The target is H-NS from Halorhodospira, a histone-like protein of a family that organizes bacterial DNA. The site joins a loop bearing histidine, proline and aspartate to a neighboring helical surface rich in glutamate.

Target sequence: MTSKQLEAINLEAFTDQELDTLEKRVAKERKRRDRSRIEEAEREIRLVAAKYGIKLEEALSDLNGRTGPSRRRVPPKYRHPHDPDTTWSGRGRTPRWIQEWEQQGGSREELRIAH

The starting binder is an antibody Fv: VH: EVQLVQSGPELKKPGASVKVSCKASGYTFTRYNINWVRQAPGQGLEWMGWILTGTRVPTYADDFKGRFVFSLDTSVSTAYLQISSLKAEDTAVYYCERIGKSSNWGQGTLVTVSS VL: DIQVTQSPSSLSASVGDRVTITCITSTDIDDELNWYQQKPGKVPKLLISGASKLLPGVPSRFSGSGSGTDFTLTISSLQPEDVATYYCLQLPGPYLTFGQGTKVEIK

Residues are numbered sequentially along each chain, not by an antibody convention. Binder residues are marked heavy or light, and the rest belong to the target. All structures and binding outcomes here are computed predictions, not measurements.

## Step 1: Heavy CDR-H1 and CDR-H2

The edits are heavy Arg31→Trp, Leu52→Ile and Thr55→Glu. Heavy Arg31 forms a salt bridge with Asp85 and lies against Arg79 and Pro84. Heavy Leu52 rests on Trp101 and Glu110, while heavy Thr55 touches Arg112 and hydrogen-bonds to the Glu110 backbone.

The set is expected to reduce affinity and is dropped. No reliable pose emerges, though placing an acid beside Glu110 is a plausible liability.

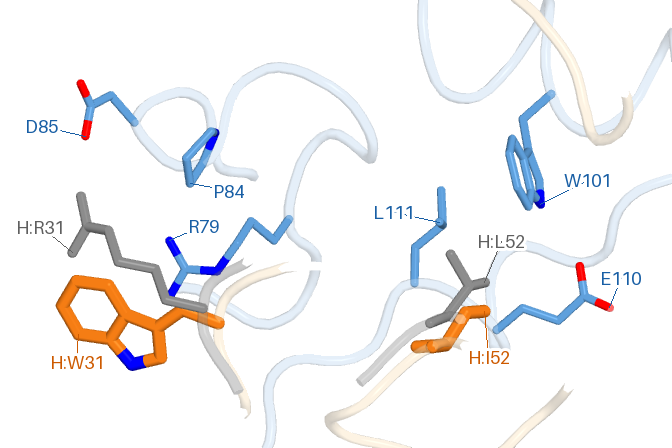
Heavy Arg31→Trp and Leu52→Ile overlaid on the earlier pose near Asp85, Trp101 and Glu110, with old side chains gray, new ones orange and target residues blue. Here and below, any dashes link polar atoms that lie close in one sampled model; the discussion ignores those that don't recur across predictions.

## Step 2: Rings in the heavy chain

Heavy Arg31→His, the Asp85 partner again, accompanies heavy Tyr32→Phe and Trp50→Ala. The tyrosine leans on Pro84, and the tryptophan on Pro81 and Trp101.

Predicted to be harmful, these edits are discarded. The binding geometry is uncertain, but mostly neutral histidine may be a poor substitute in a salt bridge.

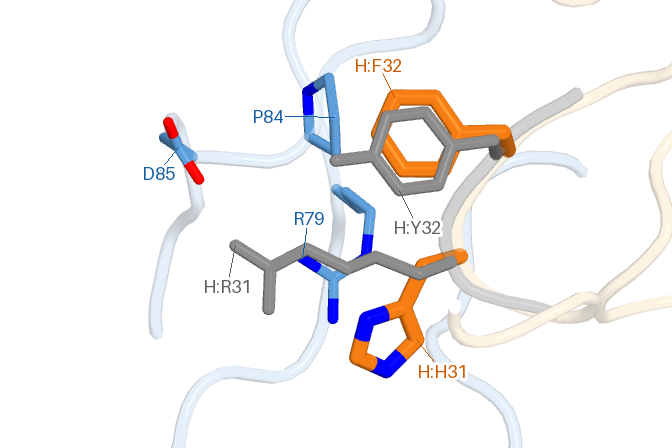
Heavy Arg31→His and Tyr32→Phe overlaid on the earlier pose beside Arg79, Pro84 and Asp85.

## Step 3: Two glycines and an aspartate

This step combines heavy Gly54→His, heavy Gly100→Met and light Asp30→Asn. The first glycine grazes Arg112 and Ala114, the second grazes His82, and the aspartate pairs with Arg96.

The combination is expected to reduce affinity, so the starting design stays. Without a trustworthy pose, crowding at the former glycines is only a guess.

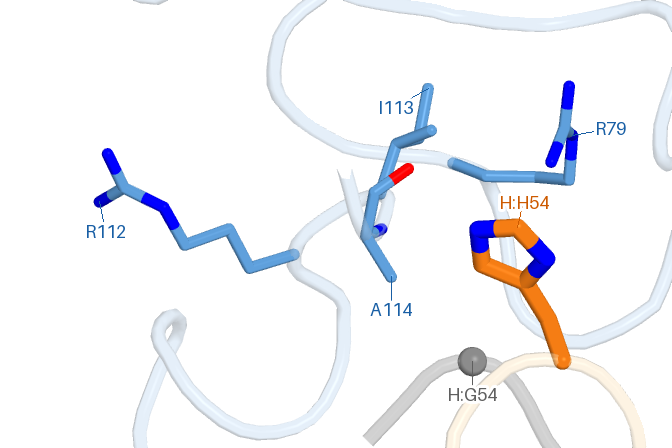
Heavy Gly54→His near Arg79, Arg112, Ile113 and Ala114.

## Step 4: Around Glu110

Heavy Val57→Ile alters a contact with Glu110. Light Pro94→Lys replaces a CDR-L3 residue lying against Trp101, Gln104 and Gly106.

The pair is expected to enhance affinity greatly and enters the working design. The isoleucine keeps its contact. The lysine still covers Trp101 and Gly106, adding a Glu110 salt bridge and a backbone hydrogen bond to Gln104. Light Tyr95 also bonds to Gln104, and light Asp28 to Arg96. Lysine probably suits this spot because its hydrocarbon stem packs while its charged tip reaches the acid, although neither edit is tested alone.

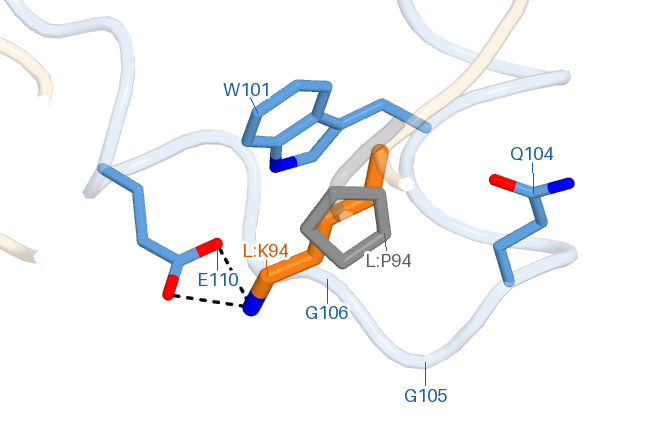
Light Pro94→Lys among Trp101, Gln104, Gly106 and Glu110.

## Step 5: Amides in the light chain

Light Asp31→Asn changes a residue with no steady target contact, and light Pro92→Asn one that only brushes Glu100 and Gln104.

Together they are predicted to be helpful, and both are kept. Light Asn31 still has no partner, but light Asn92 hydrogen-bonds to Glu100 and, through its backbone, to Gln104. Light Glu32 no longer sits close to the like-charged Glu100. New polar bonds and less repulsion could both contribute.

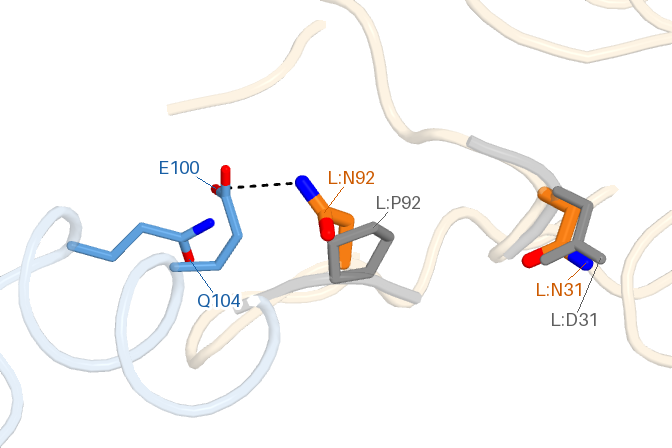
Light Pro92→Asn and Asp31→Asn, shown with Glu100 and Gln104.

## Step 6: Either side of light Lys94

The edits are light Gly93→Asn and Tyr95→Arg. The glycine skims Glu100, Trp101 and Gln104, while the tyrosine packs against Gln104 and bonds to it through its backbone.

A large reduction in affinity is expected, and the pair is rejected. The asparagine bonds to His82, Trp97 and Trp101, yet the arginine nearly loses Gln104 and light Glu32 returns toward Glu100. The new bonds may come at the cost of the loop's fit.

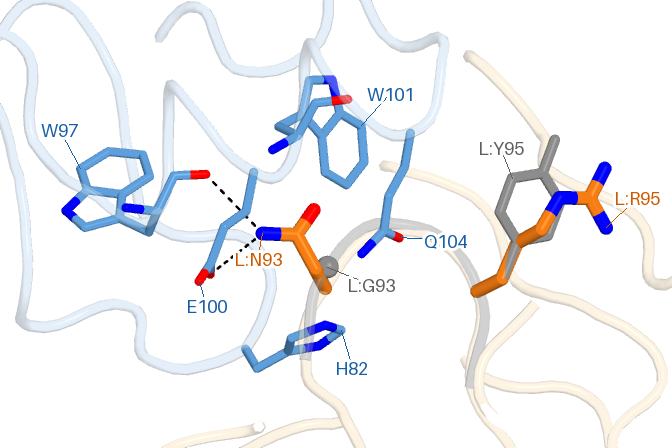
Light Gly93→Asn and Tyr95→Arg near His82, Trp97, Glu100, Trp101 and Gln104, with the old binder overlaid on the new pose.

## Step 7: Heavy positions 31 and 55

Heavy Arg31→Phe replaces the Asp85 partner, and heavy Thr55→Ser trims a residue bonded to the Glu110 backbone.

This is predicted to be very harmful and is set aside. Serine preserves the threonine's contacts, whereas phenylalanine touches only Arg79. The missing salt bridge is the likelier cause.

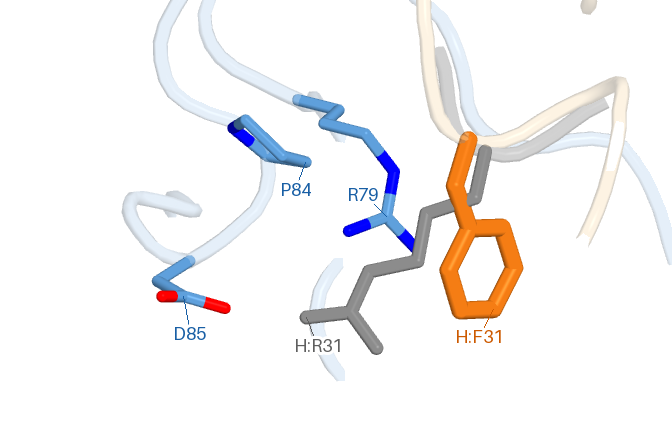
Heavy Arg31→Phe beside Arg79, Pro84 and Asp85.

## Step 8: Near His82, Arg96 and Glu100

Heavy Gly100→Gln, next to His82, joins light Asp28→Lys and Asn92→Ser. The aspartate pairs with Arg96, and the asparagine bonds to Glu100 and Gln104.

The edits are expected to reduce affinity sharply, and none is retained. Glutamine scarcely reaches His82 and Pro84, lysine finds no partner, and serine keeps only the Gln104 bond. The light chain's loosened hold on Arg96 and Glu100 may be responsible.

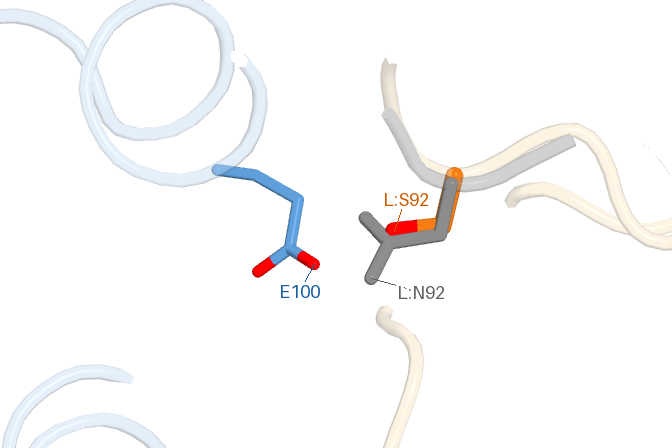
Light Asn92→Ser beside Glu100, with the old binder overlaid on the new pose.

## Step 9: An amide and an acid

Heavy Arg31→Asn removes the charge facing Asp85. Light Gly93→Asp adds one where glycine skims Glu100, Trp101 and Gln104.

The pair is predicted to be strongly harmful and is abandoned. No dependable pose is found. A lost salt bridge and an acid crowded against Glu100 are both possible causes.

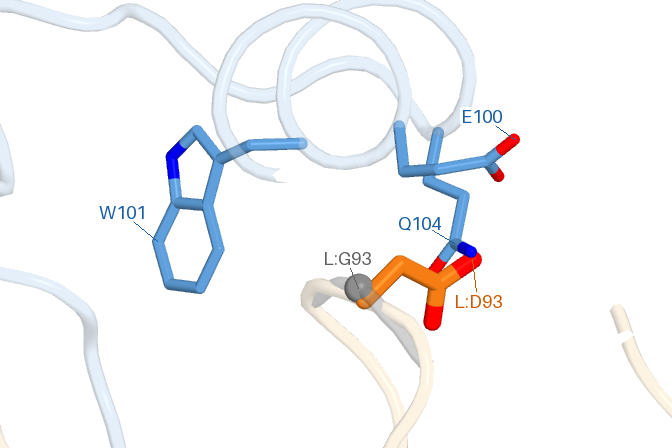
Light Gly93→Asp overlaid on the earlier pose near Glu100, Trp101 and Gln104.

## Step 10: Near Asp85 and Gln104

The edits are heavy Arg31→Lys at the Asp85 salt bridge, heavy Gly100→Tyr beside His82, and light Tyr95→Ile against Gln104.

They are expected to reduce affinity greatly, leaving the working design unchanged. Lysine keeps the bridge. The new tyrosine spreads over Asp83, Pro84 and Asp85, but heavy Lys101 loses Asp83, and the isoleucine keeps only a backbone bond to Gln104. Bulk at heavy 100 may displace a useful neighbor.

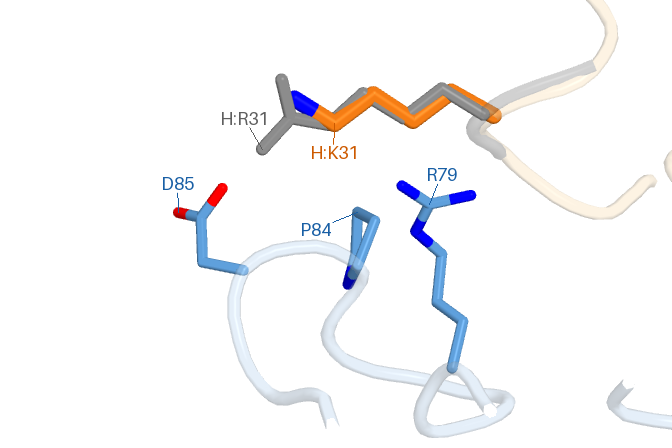
Heavy Arg31→Lys beside Arg79, Pro84 and Asp85.

## Step 11: Rings in the light chain

Light Asp30→Tyr replaces a salt-bridge partner of Arg96, and light Tyr95→Trp enlarges the ring on Gln104.

The pair is predicted to be harmless, but offers no clear gain and is not adopted. The new tyrosine lies across Arg96 and Glu100, bonding to the latter, and tryptophan maintains the hold on Gln104. These contacts may offset the Arg96 salt bridges lost from light 28 and 30.

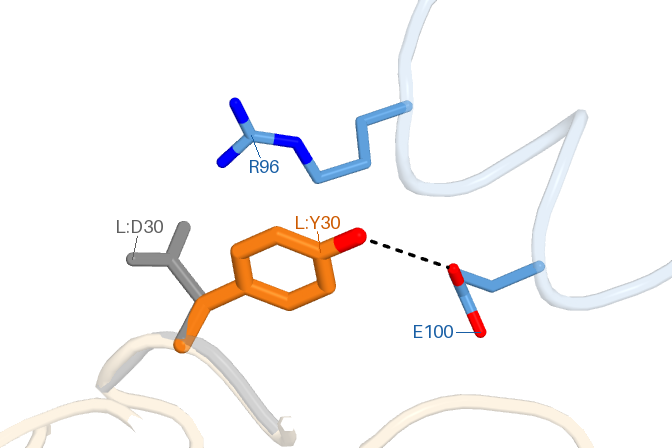
Light Asp30→Tyr near Arg96 and Glu100, with the old binder overlaid on the new pose.

## Step 12: Around Asp83

Heavy Gly54→Thr and Lys101→Glu come with light Leu91→Phe. The glycine grazes Ala114, the lysine pairs with Asp83, and the leucine holds His82.

Affinity is expected to fall steeply, so the set is dropped. Threonine reaches Ile113 and Ala114, and phenylalanine retains His82. The glutamate, however, faces Asp83 and Asp85, making repulsion the likeliest explanation.

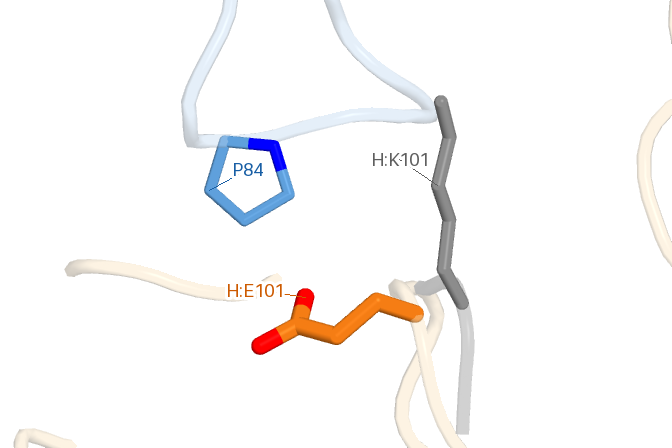
Heavy Lys101→Glu near Pro84, with the old binder overlaid on the new pose.

## Step 13: Light positions 94 and 95

Light Lys94→Met removes the charge paired with Glu110, while light Tyr95→Trp again changes the ring on Gln104.

Predicted to be harmful, the pair is not kept. Methionine covers Trp101, Gln104 and Gly106 but cannot form the salt bridge, and tryptophan packs on Gln104 without bonding to it. Since that tryptophan appears tolerable in step 11, suspicion falls on the lost charge.

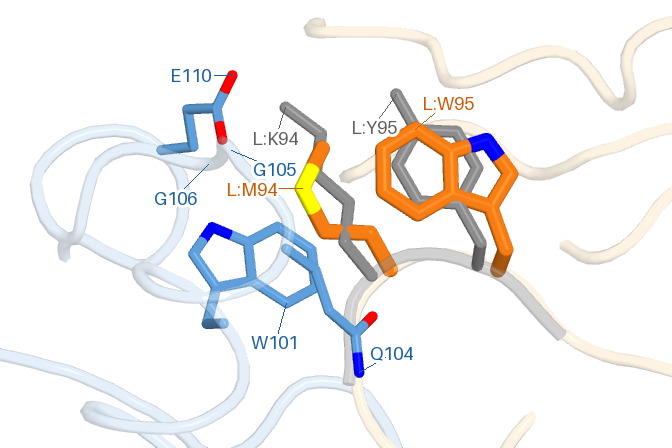
Light Lys94→Met and Tyr95→Trp among Trp101, Gln104, Gly106 and Glu110.

## Step 14: Two heavy-chain hydroxyls

Heavy Tyr32→Phe alters the ring on Pro84, and heavy Thr55→Leu replaces the hydrogen-bond partner of the Glu110 backbone.

These edits are expected to reduce affinity substantially and are rejected. Phenylalanine still meets Pro84, and heavy Lys101 trades its Asp83 bridge for one with Asp85. Leucine leaves Glu110 for Arg112 and Ala114, where packing probably fails to repay the lost bond.

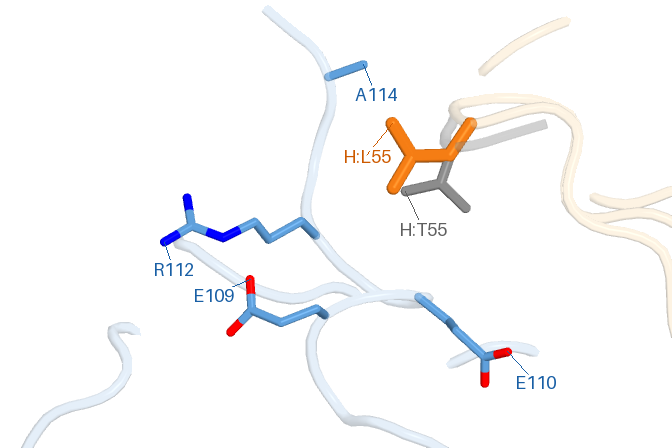
Heavy Thr55→Leu near Glu109, Glu110, Arg112 and Ala114.

## Step 15: Side-chain size in both chains

Heavy Trp50→Ile and Ile99→Ala shrink residues that rest, respectively, on Pro81 and Trp101 and on His82. Light Asp30→Trp replaces the acid paired with Arg96.

The set is expected to enhance affinity and becomes the working design. The smaller residues make only glancing contact, but the backbones of heavy Gly100 and light Gly93 now bond to His82, and light Leu96 packs against it. The new tryptophan spans Arg96 and Glu100, though the Arg96 salt bridges are gone. Removing bulk may let His82 settle deeper, but the individual contributions are unresolved.

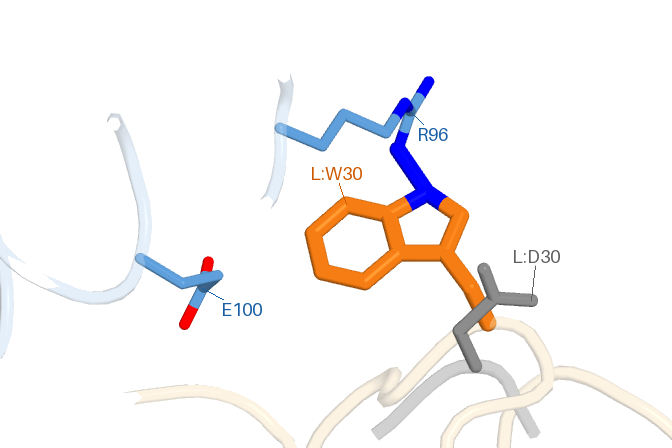
Light Asp30→Trp beside Arg96 and Glu100.

## The resulting design

The best design overall carries heavy Trp50→Ile, Val57→Ile and Ile99→Ala, with light Asp30→Trp, Asp31→Asn, Pro92→Asn and Pro94→Lys. Its interface is modelled with confidence, and its predicted affinity is far above that of the start.

Its sequence is: VH: EVQLVQSGPELKKPGASVKVSCKASGYTFTRYNINWVRQAPGQGLEWMGIILTGTRIPTYADDFKGRFVFSLDTSVSTAYLQISSLKAEDTAVYYCERAGKSSNWGQGTLVTVSS VL: DIQVTQSPSSLSASVGDRVTITCITSTDIWNELNWYQQKPGKVPKLLISGASKLLPGVPSRFSGSGSGTDFTLTISSLQPEDVATYYCLQLNGKYLTFGQGTKVEIK

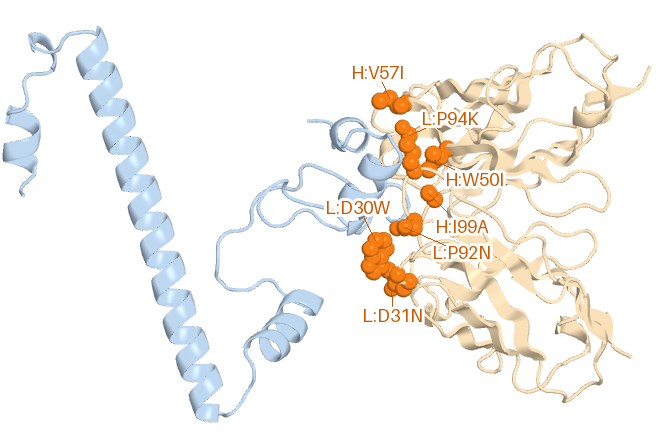
The final complex, with the target pale blue, the binder pale orange and side chains that differ from the start as orange spheres.

## What this target wants

The predictions favor positive charges facing the target's acids: heavy Arg31 at Asp85, heavy Lys101 near Asp83 and light Lys94 at Glu110. They also favor hydrogen bonds from heavy Thr55 to the Glu110 backbone and from light Asn92 to Glu100.

For packing, the favored design places aromatic rings at heavy 32 on Pro84, light 95 on Gln104 and light 30 across Arg96 and Glu100, with aliphatic residues at heavy 52 and 57 against Glu110. Around His82, it leaves room for backbone bonds, with reduced bulk at heavy 50 and 99 and glycine at heavy 100 and light 93.

The changes to avoid appear to be enlarging those glycines, adding acids opposite the target's own, and giving up the Asp85 or Glu110 bonds for packing alone. Because every step combines edits, these preferences remain inferences.